Designing a minibinder for a RimI-like enzyme

The target is the ribosomal protein S18 acetylase RimI-like enzyme from Eoetvoesiella caeni.

Target sequence: MISLKLATKDDLPQMANLHKKLYSSSHFTSFFSQELLIKYYGYFFEDTDRVIKAVAHNSNMCGFVVVGSSMAEKINVFKKENRADILKTALCYPKAAAGKVIASLFFKLFDKHEPFSECPFLILSIVSDRSSPTIGPKLLTESKKMAKLQQQERIGLYVRINNIRAVNFYLKNGFSIKGYSTGQFYLEASTS

Starting binder: MVELSDATYRFLARGISKFYEIFARAKLKPKDKKAKKALKEFSPKEMAELGKLLNKAFRGELSEKESKFLEEVARRMLKAAEEVR

In silico complex, binder last:
């Protein structure tokens, strides 16, 4: 039995733990310390942001989703305010840092600037320990409800085009591919 | 005009994902002649065209010819990945 609840900043340590456990080494943030991940996710508790946690019957967090607006700006602020810790991570994990550079170079091969209209309300991150097949779909459904309550007609997200499992997951859950930018598909769903 | 199915998008994503593995291998292991040879099978002009056509696909503006080109490039990427293995 999985229940969904709004998270608070008290949940940041568990969110950081799930991120480190479940994100693959292809994501540079998987090499962040717990403390740095707590700071990272802390930037997404603004007025319009919602963090929704999935909680098992034993009260353990088994998943979460972060939705909100101005996500790129918040990520840029995080990077500016934590440059030293991010650099330390890159120095401690030079192979991971090189992998990030290689990925950037690869996706530039497909980078074409074409305009598309991104919706302002985005899913930044969705995490499931997959202890139940319903966790991901429930988090997406609740994300759409939260967007609708804020009178957002659409909810969007980005996923790397080579992350086939994630792309399939979103397509099965009512998202459609609406664009491409810098190695990522832009997908969105109606909140109706 | 052609609107790509979910199955076609998944096939394209699989091809591109395998091509990324070849690209990363060639960059991380400069002496890996198999990976470098496989990369040469895909010209810079062809890669730029792939990017352009992906954008057209999302706007629903692909011709059948362009759709077949996307699938053929993905098929070639999958084949190249098998040969590099």

Every structure and binding effect described here is predicted by computation, not measured.

1. What does p.Gly51His do in the binder's third helix? Result: It is expected to hurt badly, and the starting binder remains the working design. Gly51 only grazes the target's Phe110 and Lys112. With histidine, no reliable binding pose emerges, so there are no contacts to explain the loss.

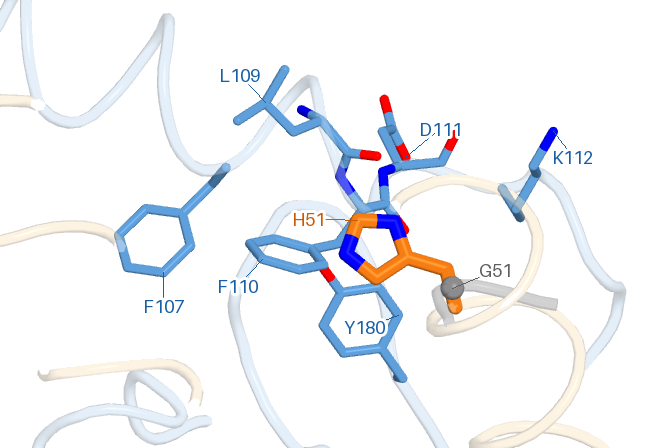
Binder p.Gly51His overlaid on the earlier pose near target Phe110, Lys112 and Tyr180, with the old side chain gray, the new one orange and target residues blue. Dashes in these pictures mark polar contacts in a single prediction; a bond that most other predictions lack is treated as absent in the text.

2. How does the candidate with p.Asp6Gln and p.Pro44Lys fare? Result: The pair is predicted to stabilize the complex and is kept. In the first helix, Gln6 touches target Leu171 more lightly than aspartate did, while neither residue at 44 makes lasting contact. Binder Lys52 gains a backbone hydrogen bond with target Lys112, but neither substitution can be credited alone.

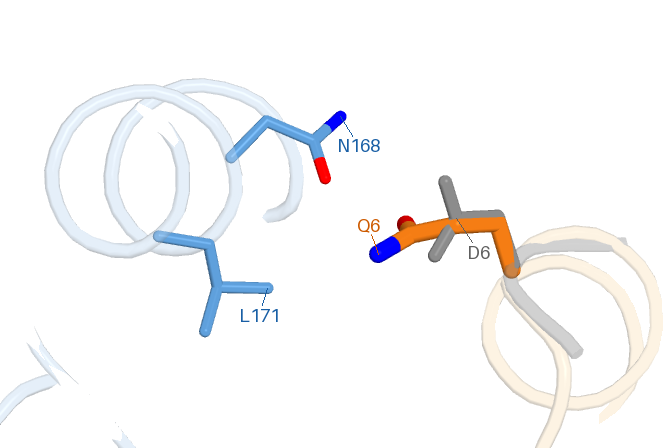
Binder p.Asp6Gln near target Asn168 and Leu171, with the old binder overlaid on the new pose.

3. What about p.Tyr20Lys with p.Phe23Tyr, both in the first helix? Result: Predicted binding hardly changes, and the working design stands. Lys20 keeps the target's Ala103 and Phe106 but trades Ile102 for Phe107. Tyr23 meets the same hydrophobic target residues as phenylalanine: Ile102, Leu105, Phe106 and Leu109.

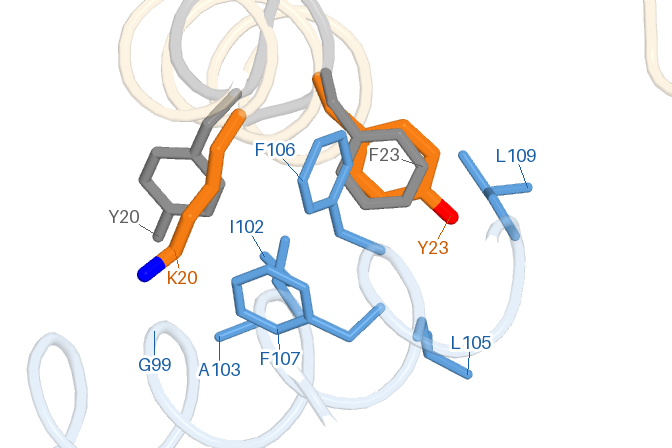
Binder p.Tyr20Lys and p.Phe23Tyr beside target Ile102, Ala103, Leu105, Phe106, Phe107 and Leu109.

4. What happens with p.Ala13Thr and p.Tyr20Met? Result: This candidate is expected to hurt and is dropped. Binder position 13 switches from target Ile164 to Phe185, while Met20 exchanges target Ile102 for Phe107. Lysine made that same exchange without an overall penalty, which casts some suspicion on the branched threonine, though neither is tested alone.

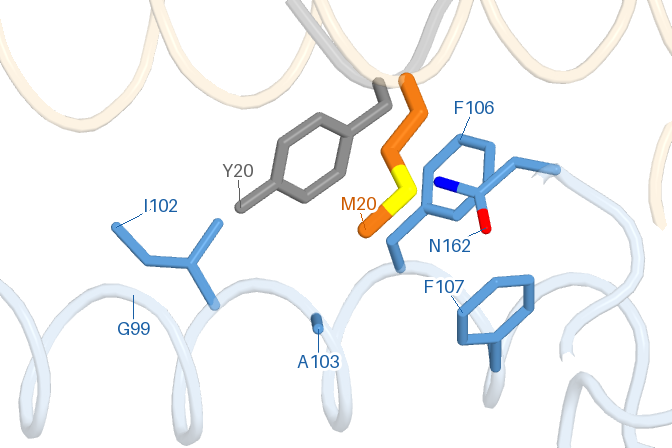
Binder p.Tyr20Met beside target Ile102, Ala103, Phe106 and Phe107.

5. How does p.Asn55His affect the third helix? Result: It is expected to help and joins the working design. Asparagine rested against target Tyr180, and histidine adds Lys112 and Glu114, perhaps because its ring covers more surface. The backbone bond from binder Lys52 disappears, but binder Gln6 now hydrogen-bonds to the backbone of target Ile177.

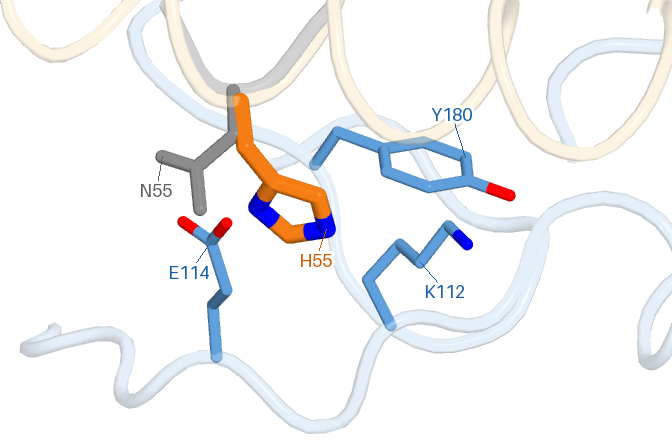
Binder p.Asn55His near target Lys112, Glu114 and Tyr180, with the old binder overlaid on the new pose.

6. What follows from p.Ser17Glu in the first helix? Result: The complex is predicted to be destabilized, so serine stays. Ser17 sits against target Asn162 and Ile164 and hydrogen-bonds to the Asn162 backbone. Glutamate holds none of these contacts, and binder Gln6 and Tyr9 lose their grip on target Ile177. A longer, charged side chain probably fits this spot poorly.

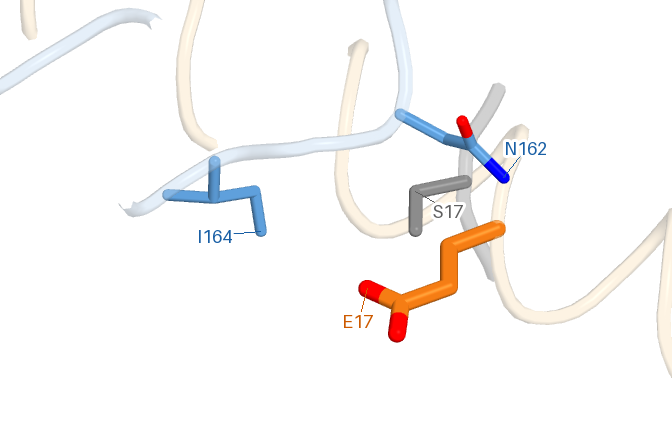
Binder p.Ser17Glu near target Asn162 and Ile164.

7. And p.Arg10Ile together with p.Arg14Lys? Result: The pair is expected to help, and both carry forward. Binder position 10 still meets target Leu171, and position 14 still meets Ile164. Isoleucine may be a better partner for leucine than charged arginine, but the contacts do not explain the gain, and binder Ser17 even loses its hydrogen bond.

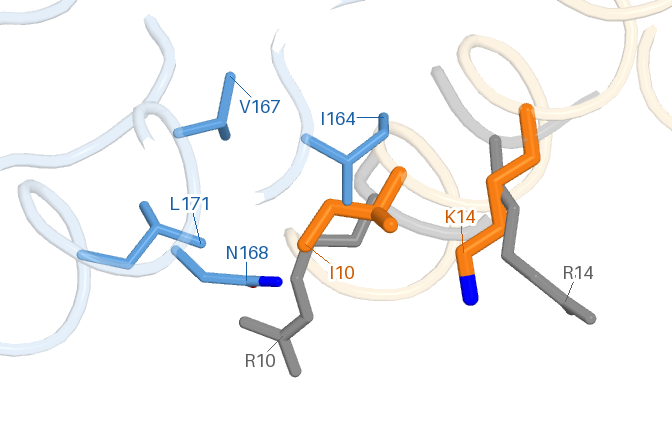
Binder p.Arg10Ile and p.Arg14Lys facing target Ile164, Val167, Asn168 and Leu171.

8. Does p.Gln6Glu make a difference? Result: It is predicted to destabilize the complex, so the working design retains Gln6. Glutamine contacts target Leu171, Ser176 and Ile177 and bonds to the Ile177 backbone, whereas glutamate keeps only Leu171. The likely reason is that an amide can donate a hydrogen bond and a similarly sized carboxylate cannot.

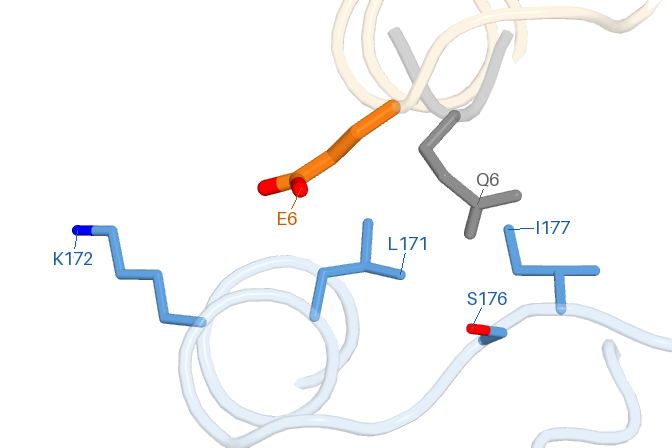
Binder p.Gln6Glu beside target Leu171, Ser176 and Ile177.

9. Where do p.Ala13Lys and p.Ser17Asp lead? Result: They are expected to hurt severely and are discarded. The binder shifts, with Lys13 meeting target Ile164 instead of alanine's Ile161 and Phe185. Asp17 only brushes target Asn162, and binder Gln6 loses its bond to Ile177. Bulk at 13, charge at 17, or both could be responsible.

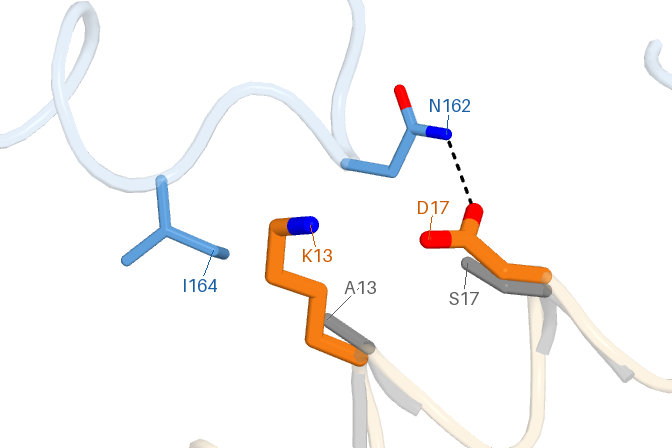
Binder p.Ala13Lys and p.Ser17Asp near target Asn162 and Ile164, with the old binder overlaid on the new pose.

10. What does p.Gly51His do in the current working design? Result: Here it is predicted to stabilize the complex and is adopted. Where glycine made only glancing contact, histidine nestles against target Phe106, Phe110, Asp111 and Tyr180, hydrogen-bonding to Tyr180 and the Phe110 backbone. The same substitution fared badly in the starting binder, so its value evidently depends on the intervening changes. Nearby His55 is one possible enabler.

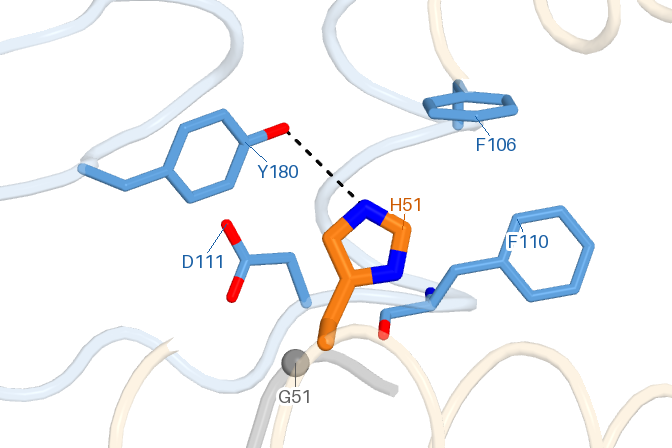
Binder p.Gly51His among target Phe106, Phe110, Asp111 and Tyr180.

11. What about the charge reversal p.Arg75Glu in the fourth helix? Result: It is expected to make little difference and is not kept. Neither side chain engages the target consistently, which probably explains the indifference.

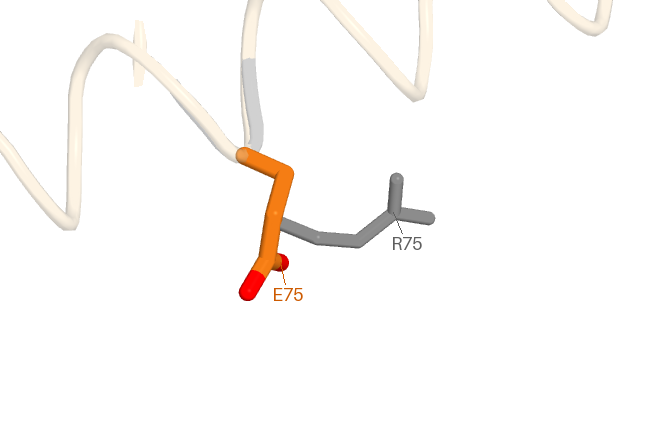
Binder p.Arg75Glu, with no target residue close enough to draw.

12. How does p.His51Lys compare? Result: It is predicted to destabilize the complex sharply, so histidine remains. Lysine reaches target Leu109, Phe110 and Asp111, but gives up Phe106, Tyr180 and histidine's hydrogen bonds. A flexible, charged chain seems a poor replacement for a polar ring among these aromatic residues.

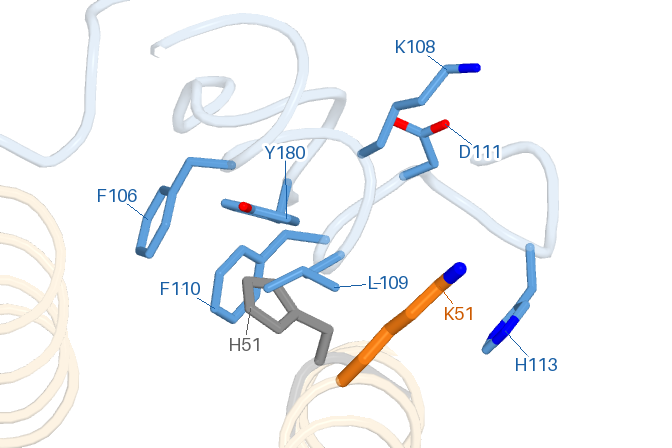
Binder p.His51Lys near target Phe106, Leu109, Phe110, Asp111 and Tyr180.

13. What comes of p.Ala13Gly with p.Met47Val? Result: Together they are expected to help and enter the working design. Gly13 only skims target Ile161 and Phe185, where alanine rested, and Val47 keeps methionine's contact with target Phe110. Binder Ser17 loses its hydrogen bond but gains Ile161, and binder Ala48 gains Phe110. Smaller side chains may let their neighbors approach, though the individual contributions are unknown.

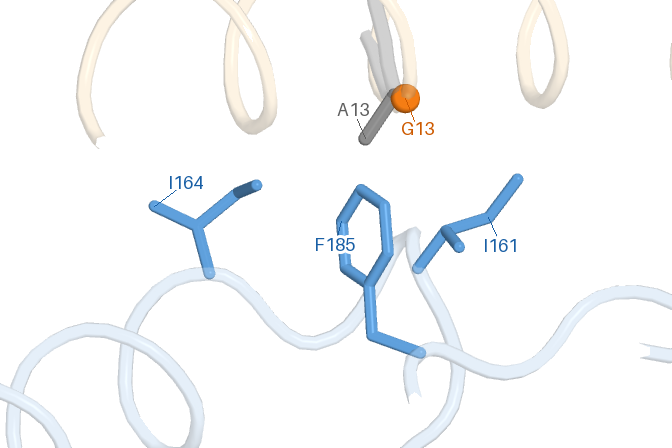
Binder p.Ala13Gly near target Ile161, Ile164 and Phe185.

14. How do p.Lys27Val and p.Arg59Lys perform? Result: Predicted stability is about the same, and neither is retained. Val27 touches target Ile102 as lysine did, and Lys59 preserves arginine's salt bridge with target Glu114, so the interactions are essentially conserved.

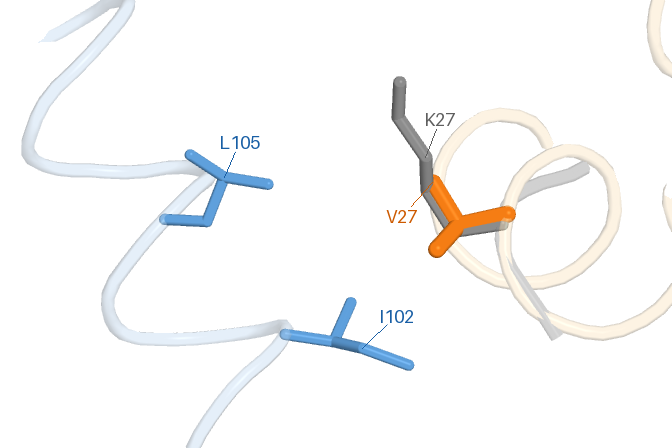
Binder p.Lys27Val beside target Ile102 and Leu105.

15. What is the effect of p.Tyr9Asp in the first helix? Result: It is expected to hurt greatly and is rejected. Tyr9 lies against target Ile177, while the aspartate candidate yields no dependable pose. Replacing a broad ring with a small charged group plausibly removes important hydrophobic contact.

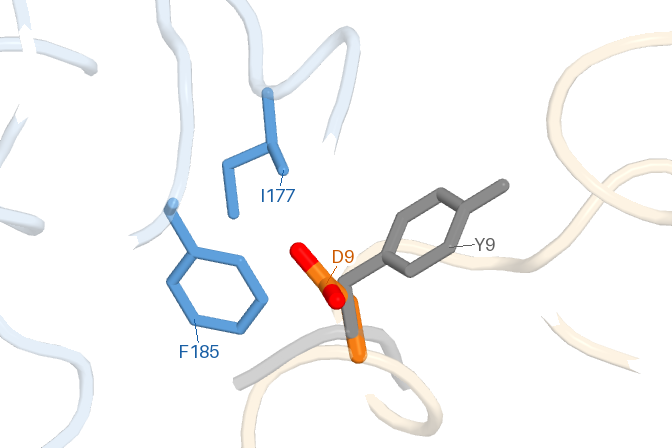
Binder p.Tyr9Asp overlaid on the earlier pose near target Ile177 and Phe185.

The best design overall is candidate 13, predicted to bind far better than the start, with a confidently modelled interface. It carries p.Asp6Gln, p.Arg10Ile, p.Ala13Gly, p.Arg14Lys, p.Pro44Lys, p.Met47Val, p.Gly51His and p.Asn55His.

Final binder: MVELSQATYIFLGKGISKFYEIFARAKLKPKDKKAKKALKEFSKKEVAELHKLLHKAFRGELSEKESKFLEEVARRMLKAAEEVR

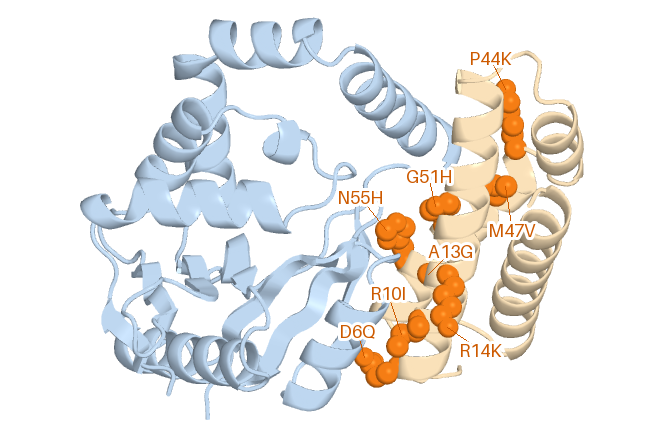
The final complex, with the target pale blue, the binder pale orange and side chains that differ from the start as orange spheres.

What does this target want? The predictions favor hydrophobic cover for its Ile102, Phe106 and Phe110, supplied by binder Phe19, Tyr20, Phe23 and Val47. Along the target strand around Ile177, they favor an amide at binder position 6 and aromatic rings at 9 and 58. Binder positions 13 and 17 appear best kept small, and 10 accommodates a hydrophobic residue. Histidines at binder 51 and 55 suit the region around target Asp111 and Tyr180, although His51 helps only in the later design. Either arginine or lysine at binder 59 pairs with target Glu114. The predictions argue against acidic residues at binder positions 6, 9 and 17, against lysine at 51, and, less certainly, against bulk at 13.